# Fitting a nanobody to the aromatic and charged surface of Immunity protein 70

Aromatic rings need close, well-shaped packing, while charged groups need partners to make up for the water they lose on binding. This site on bacterial Immunity protein 70 presents both: a helical surface bearing phenylalanine, tyrosine, tryptophan and lysine, next to an acidic loop. A binder has to accommodate the two chemistries at once.

The target sequence: MSVGLMVGYNWWTIGEGSLFNSFFSTIFIRLENNEWGSRYPVIMNKLYWGDVPFESVERGIEELLSIIEELKKFLPQDVIWDFEDLSLTPPWGNNIAEHITNLSHYFITSSGKDLIEVLLTSFRFALEHGQNVSVKSI

The starting design, a 117-residue nanobody: QVQLQESGGGLVQAGGSLRLSCKASGITLSNYFTTWYRQAPGKERELVALINPGDITETVDSVKGRFTISRDNVQNTVYLEMNNLKPEDTAVYYCNARRNSWSEEYWGQGTQVTVSS

All structures and outcomes here come from computational predictions of the interface, not from measurements. Residues are numbered sequentially along each chain, without an antibody numbering scheme. Each round mutates the parent, meaning the best nanobody so far, and is compared with it.

## Round 1: Positions 33, 98 and 99

The binder gets glutamine in place of Phe33, phenylalanine in place of Arg98 and lysine in place of Arg99. Phe33 packs against the target's Tyr48 and Trp49, Arg98 against Trp49, and Arg99 forms salt bridges with the target's Asp82 and Glu84.

By the model, this variant is far less likely to bind. It has no reliable pose, and with aromatic and charged contacts altered together, no single mutation can be blamed.

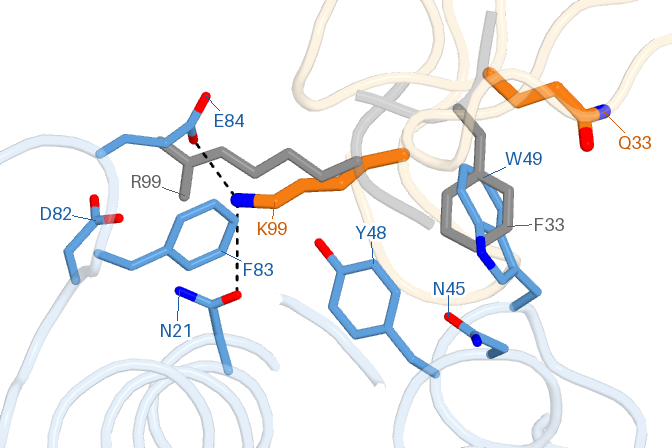
Lysine at 99 and glutamine at 33 with the target's Tyr48, Trp49, Asp82 and Glu84; old side chains are gray, new ones orange and target residues blue. Each close-up shows one of several predicted models, with close polar atoms joined by dashes; a bond that most other predictions lack is treated as absent in the text.

## Round 2: Positions 32, 33 and 101

Here the mutations are glycine in place of Tyr32, valine in place of Phe33 and tyrosine in place of Ser101. On the target, Tyr32 rests against Glu84, Phe33 covers Tyr48 and Trp49, and Ser101 hydrogen-bonds to the Trp49 backbone.

Predicted binding becomes much less likely, and the model cannot settle on a complex. Removing two rings from CDR1, the first binding loop, may cost packing, while the added tyrosine may crowd its neighbors.

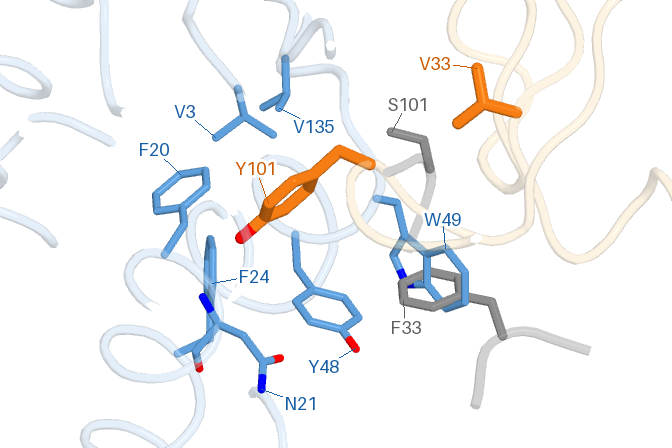
Tyrosine at 101 and valine at 33 with the target's Tyr48, Trp49 and Val135.

## Round 3: Positions 58 and 99

Proline goes in place of Glu58, which pairs with the target's Lys46, and phenylalanine in place of Arg99, which pairs with its Asp82 and Glu84.

The modelled chance of binding falls steeply, and no trustworthy pose emerges. Neither replacement can form a salt bridge, and proline may also distort the binder's backbone.

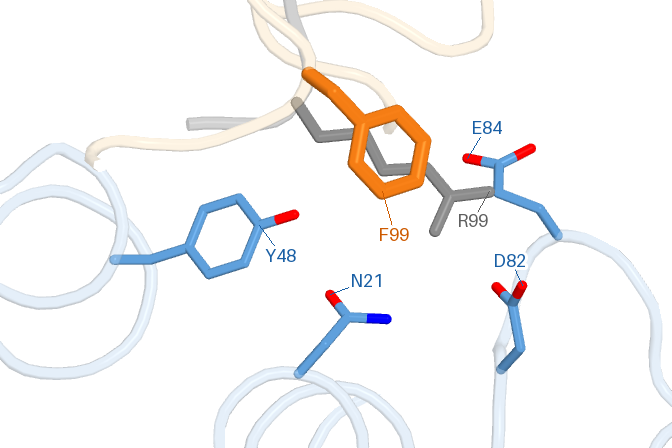
Phenylalanine at 99 with the target's Tyr48, Asp82 and Glu84.

## Round 4: Position 53

The only mutation is arginine in place of Pro53, a CDR2 residue lying against the target's Trp36.

The model rates binding about as likely as before, so the parent stays. Arginine keeps the Trp36 contact and reaches the target's Phe83, but the binder's Asn52 loses its hydrogen bond to the target's Asn45. These and other small rearrangements may cancel out.

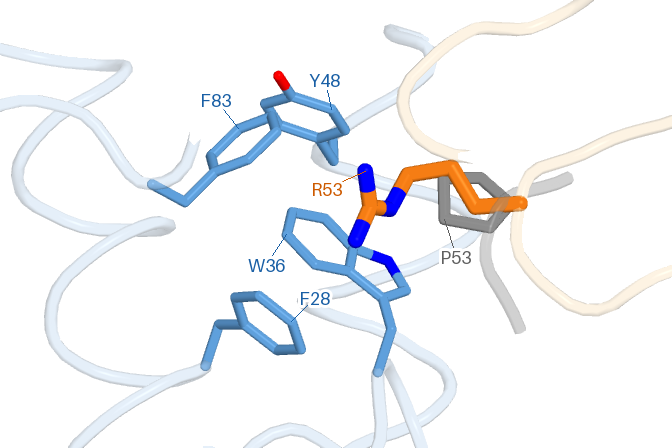
Arginine at 53 with the target's Trp36 and Phe83.

## Round 5: Position 33

This round puts leucine in place of Phe33, the ring that meets the target's Tyr48 and Trp49.

The variant is far less likely to bind in the prediction, which offers no dependable pose. Leucine is also hydrophobic, so greasiness alone seems insufficient. A broad, flat ring probably suits these two aromatics, consistent with the earlier variants carrying glutamine and valine.

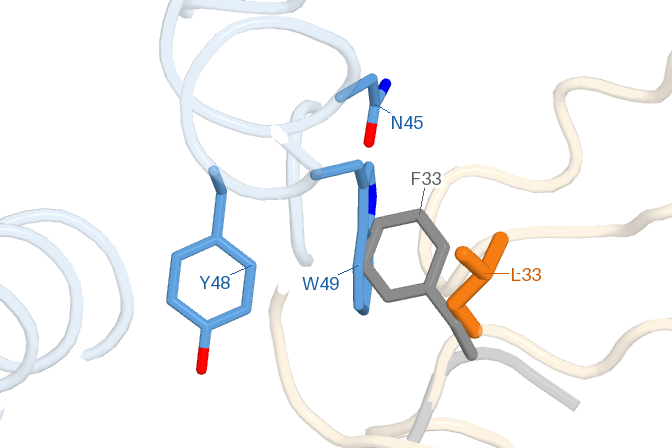
Leucine at 33 with the target's Asn45, Tyr48 and Trp49.

## Round 6: Positions 27 and 31

CDR1 receives arginine in place of Ile27, which has no stable target contact, and tyrosine in place of Asn31, which touches the target's Phe83.

Together they make binding more likely, by the model, and both enter the parent. Tyr31 spans the target's Phe28 and Phe83, while Arg27 grazes its Glu84. Wider aromatic packing and a positive charge near the acidic loop could each contribute.

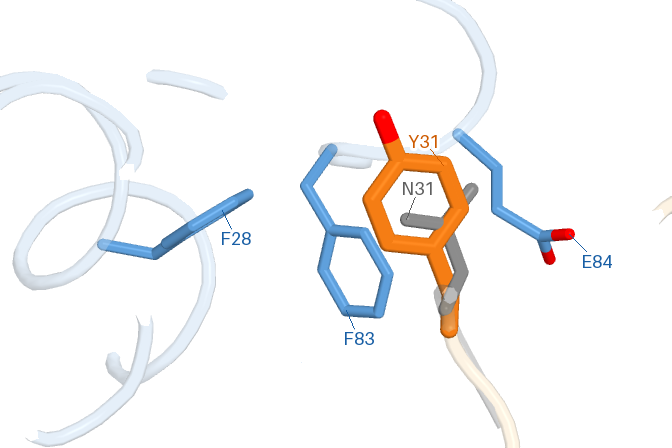
Tyrosine at 31 with the target's Phe28, Phe83 and Glu84.

## Round 7: Positions 54 and 99

Next come arginine in place of Gly54 and glycine in place of Arg99. Gly54 only brushes the target's Trp36, whereas Arg99 bridges its Asp82 and Glu84.

The computed likelihood of binding drops sharply, with no credible complex. Glycine leaves those acids without their arginine partner, a plausible cause, though added bulk at 54 may matter too.

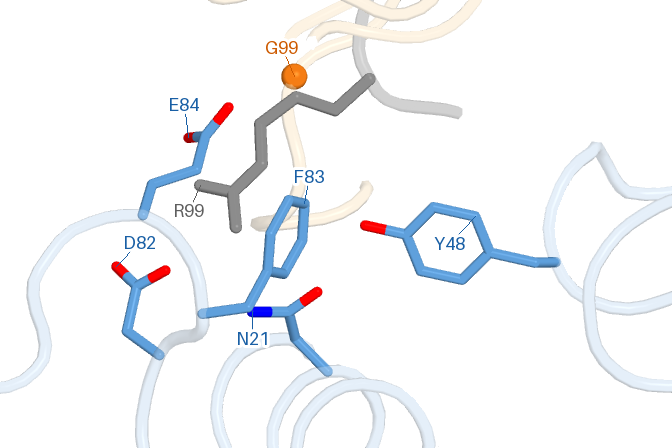
Glycine at 99 with the target's Asp82, Phe83 and Glu84.

## Round 8: Position 100

In CDR3, tyrosine goes in place of Asn100, which nestles against the target's Tyr48 and Trp49.

Binding is much less likely according to the model, which finds no convincing placement. The space may simply be too tight for a ring, even one with aromatic neighbors.

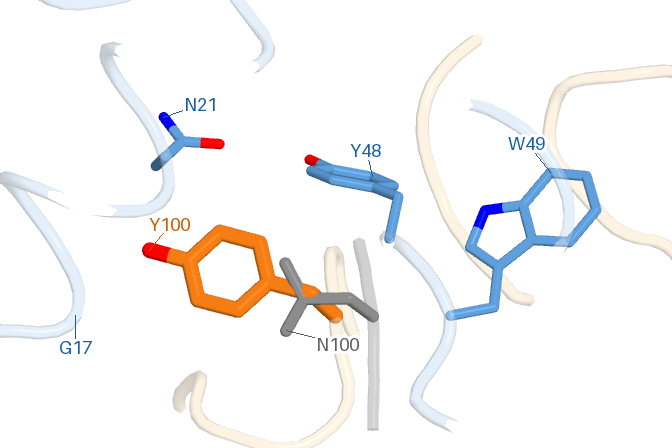
Tyrosine at 100 with the target's Asn21, Tyr48 and Trp49.

## Round 9: Positions 32, 98 and 102

The binder takes valine in place of Tyr32, serine in place of Arg98 and isoleucine in place of Trp102. Tyr32 now just skims the target's Glu84, and Arg98 lies against its Trp49. Trp102 fits among the target's Val3, Gly17, Phe20, Tyr48 and Val135.

The model judges this combination far less likely to bind. Val32 and Ser98 make no lasting contact, and Ile102 reaches only the two target valines. An underfilled hydrophobic pocket is a likely explanation, although the tryptophan mutation is not isolated.

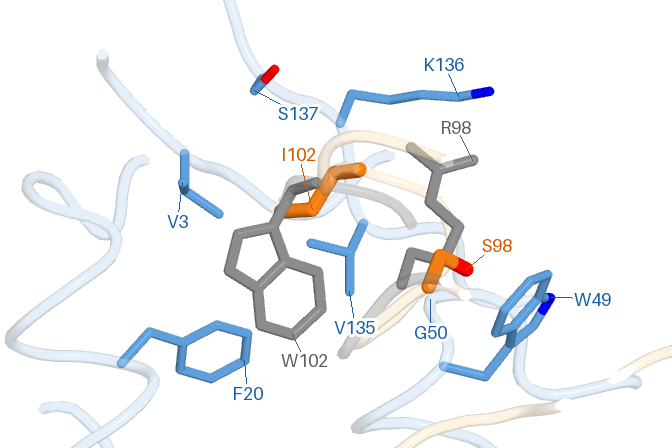
Isoleucine at 102 and serine at 98 with the target's Val3, Phe20, Trp49 and Val135.

## Round 10: Position 56

Asparagine goes in place of Ile56, which makes no consistent contact with the target.

The predicted chance of binding rises, and Asn56 is carried forward. It only grazes the target's Asn45, but the binder's Phe33 now packs there too, and Arg98 and Trp102 gain hydrogen bonds to the target backbone. A few other contacts disappear. The benefit may come indirectly, from how the loops settle.

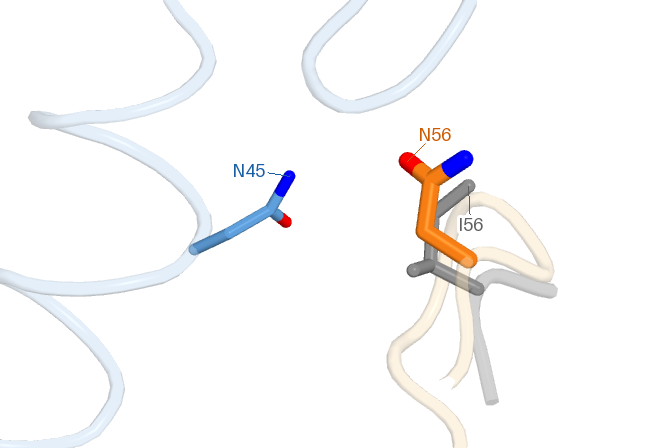
Asparagine at 56 with the target's Asn45.

## Round 11: Positions 27, 98 and 101

This variant has isoleucine in place of Arg27, glutamine in place of Arg98 and alanine in place of Ser101. In the current parent, Arg27 forms a salt bridge with the target's Glu84, while Arg98 and Ser101 both hydrogen-bond to its Trp49 backbone.

The result is less likely to bind, by the model. The salt bridge vanishes, Gln98 hardly reaches Trp49, and the backbone bond from 101 shifts to the target's Tyr48. Any of these could contribute.

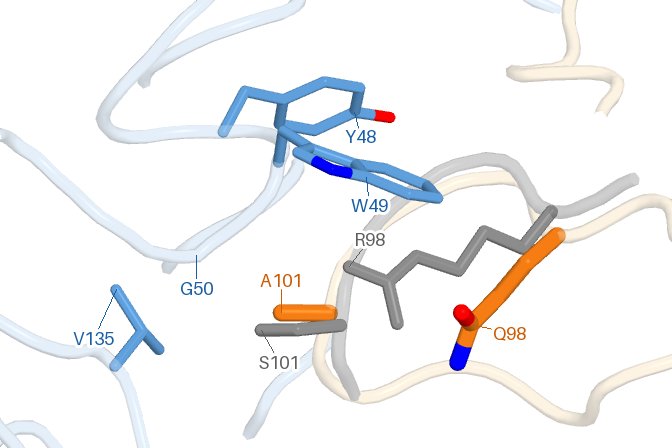
Alanine at 101 and glutamine at 98 with the target's Tyr48 and Trp49.

## Round 12: Positions 32, 54 and 101

The mutations are leucine in place of Tyr32, aspartate in place of Gly54 and isoleucine in place of Ser101. The first two old residues lightly touch the target's Glu84 and Trp36, respectively, and Ser101 pairs backbone to backbone with its Trp49.

Modelled binding is far less likely. Leu32 loses contact, Asp54 skims the target's Asn45, and Ile101 trades the backbone bond for packing on the target's Gly50 and Val135. The binder's Asn52 and Pro53 also lose contacts, suggesting a disturbance across several loops.

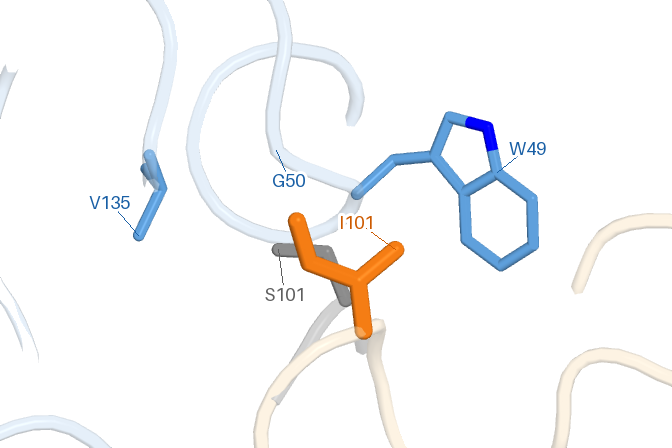
Isoleucine at 101 with the target's Trp49, Gly50 and Val135.

## Round 13: Position 31

Phenylalanine in place of Tyr31 removes the hydroxyl from a ring that contacts the target's Phe28 and Phe83.

The predicted likelihood of binding is essentially unchanged, and the parent keeps tyrosine. Phe31 holds on to Phe83 and exchanges Phe28 for the target's Glu84, so the hydroxyl appears dispensable.

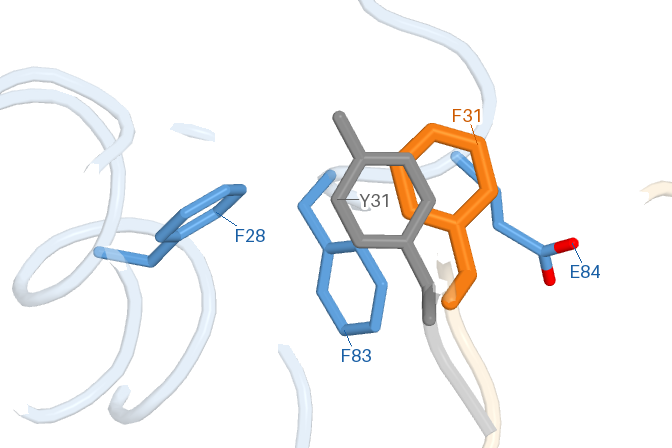
Phenylalanine at 31 with the target's Phe28, Phe83 and Glu84.

## Round 14: Positions 53 and 101

Tyrosine goes in place of Pro53, beside the target's Trp36, and arginine in place of Ser101, whose backbone bonds to the target's Trp49.

The model finds the pair less likely to bind. Both contacts survive, but Arg101 brings positive charge close to the target's Lys136, and the binder's Phe33 loses the target's Asn45 and Tyr48. Repulsion or disturbed packing could be responsible, and the two mutations cannot be separated.

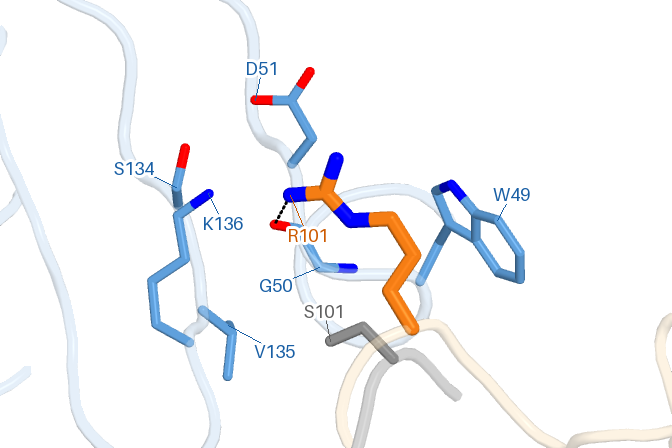
Arginine at 101 with the target's Trp49, Val135 and Lys136.

## Round 15: Position 101

Now aspartate goes in place of Ser101, the backbone partner of the target's Trp49.

This single mutation leaves the design much less likely to bind in the model. The backbone bond persists, but the binder's Phe33 again loses the target's Asn45 and Tyr48, and its Leu50 loses Trp49. A carboxylate may be costly to shield from water here, and charge of either sign may unsettle nearby packing.

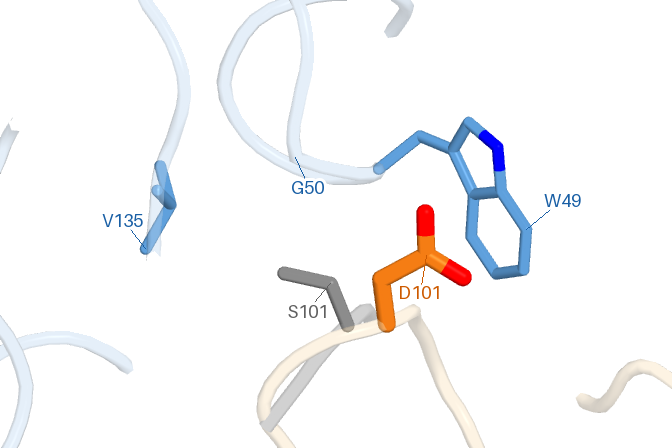
Aspartate at 101 with the target's Trp49, Gly50 and Val135.

## Round 16: Position 31

Arginine goes in place of Tyr31, which lies across the target's Phe28 and Phe83.

By the model, the chance of binding declines. Arg31 touches both phenylalanines, so the contacts alone do not explain the drop. Since tyrosine and phenylalanine fare alike, a rigid, neutral ring may suit this patch better than a flexible, charged chain.

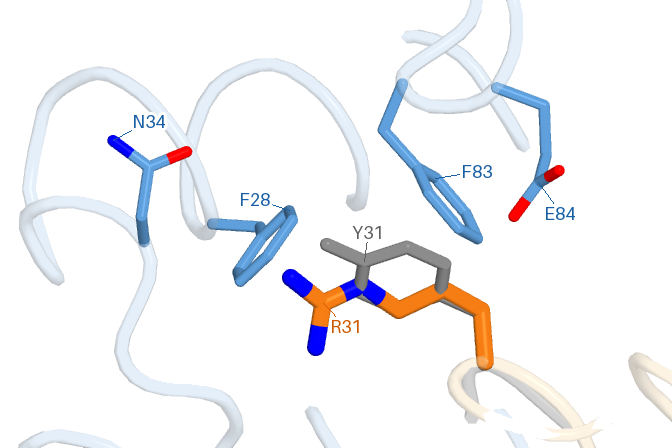
Arginine at 31 with the target's Phe28, Phe83 and Glu84.

## Round 17: Positions 56, 98 and 101

The binder gets tyrosine in place of Asn56, alanine in place of Arg98 and threonine in place of Ser101. Asn56 grazes the target's Asn45, Arg98 packs against and hydrogen-bonds to its Trp49, and Ser101 pairs with the Trp49 backbone.

This design is more likely to bind, by the model, and becomes the parent. Tyr56 packs against Asn45 and hydrogen-bonds to the target's Lys46. Thr101 keeps the backbone pairing with Trp49, adding a second hydrogen bond and packing, plausibly through its hydroxyl and methyl groups. Ala98 makes no stable contact, so arginine is dispensable there in this combination, though credit cannot be divided among the three.

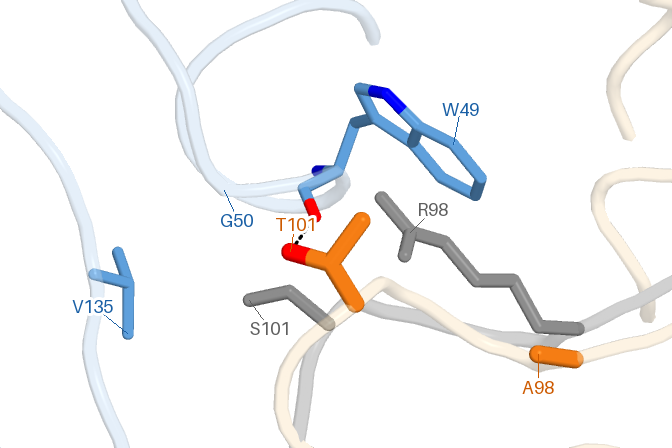
Threonine at 101 and alanine at 98 with the target's Trp49, Gly50 and Val135.

## Round 18: Positions 58 and 99

Asparagine goes in place of Glu58, and glutamine in place of Arg99. Glu58 pairs with the target's Lys46, while Arg99 bridges its Asp82 and Glu84 and packs against its Tyr48 and Phe83.

Predicted binding becomes far less likely. Asn58 loses contact, Gln99 retains only Tyr48 packing and a hydrogen bond to Glu84, and the binder's Phe33 and Leu50 lose contacts too. Neutral amides seem poor substitutes for at least one of these charges.

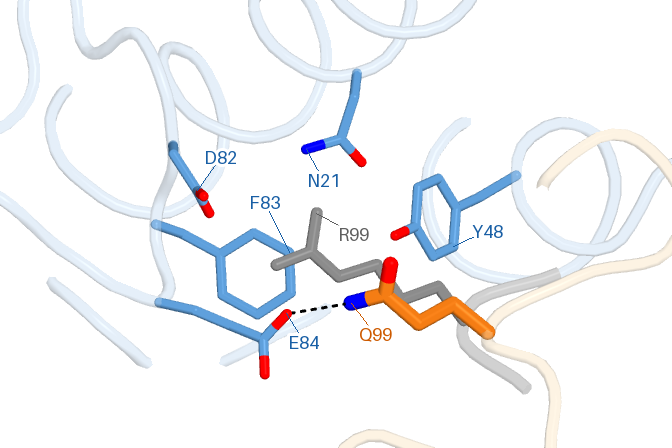
Glutamine at 99 with the target's Tyr48, Asp82 and Glu84.

## What this target wants from a binder

The best design is the one from round 17, carrying Arg27, Tyr31, Tyr56, Ala98 and Thr101. The model gives it a confident interface and finds it far more likely to bind than the starting nanobody.

Its sequence: QVQLQESGGGLVQAGGSLRLSCKASGRTLSYYFTTWYRQAPGKERELVALINPGDYTETVDSVKGRFTISRDNVQNTVYLEMNNLKPEDTAVYYCNAARNTWSEEYWGQGTQVTVSS

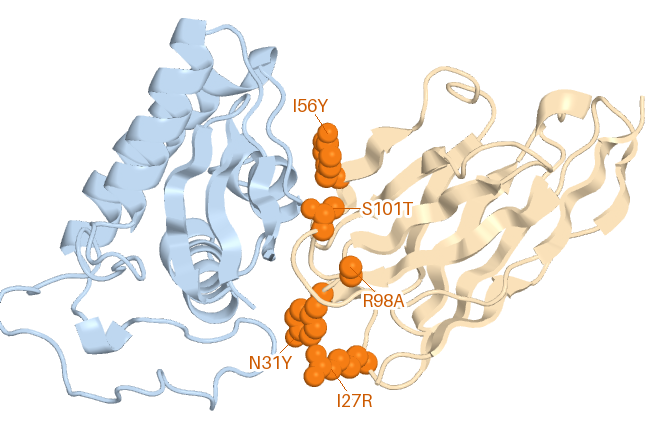
The whole final complex, with the target pale blue, the binder pale orange and side chains that differ from the start as orange spheres.

The predictions favor aromatic side chains in specific places: phenylalanine at 33 against the target's Tyr48 and Trp49, and tyrosine or phenylalanine at 31 against its Phe83. Trp102 fills the pocket around the target's Val3, Phe20 and Val135, and Tyr56 reaches its Asn45 and Lys46, though neither is tested alone.

They also favor complementary charges, with Arg99 facing the target's Asp82 and Glu84, Arg27 facing Glu84, and Glu58 facing Lys46. Every variant that replaces one of these fares worse, always alongside other mutations.

Next to the target's Trp49, the model prefers compact, neutral, polar residues: asparagine at 100, and serine or threonine at 101 with its backbone pairing intact. Positions 53 and 98 show some tolerance. The predictions argue against losing the ring at 33, shrinking Trp102, removing the salt bridges, adding a ring at 100, or placing charge at 31 or 101.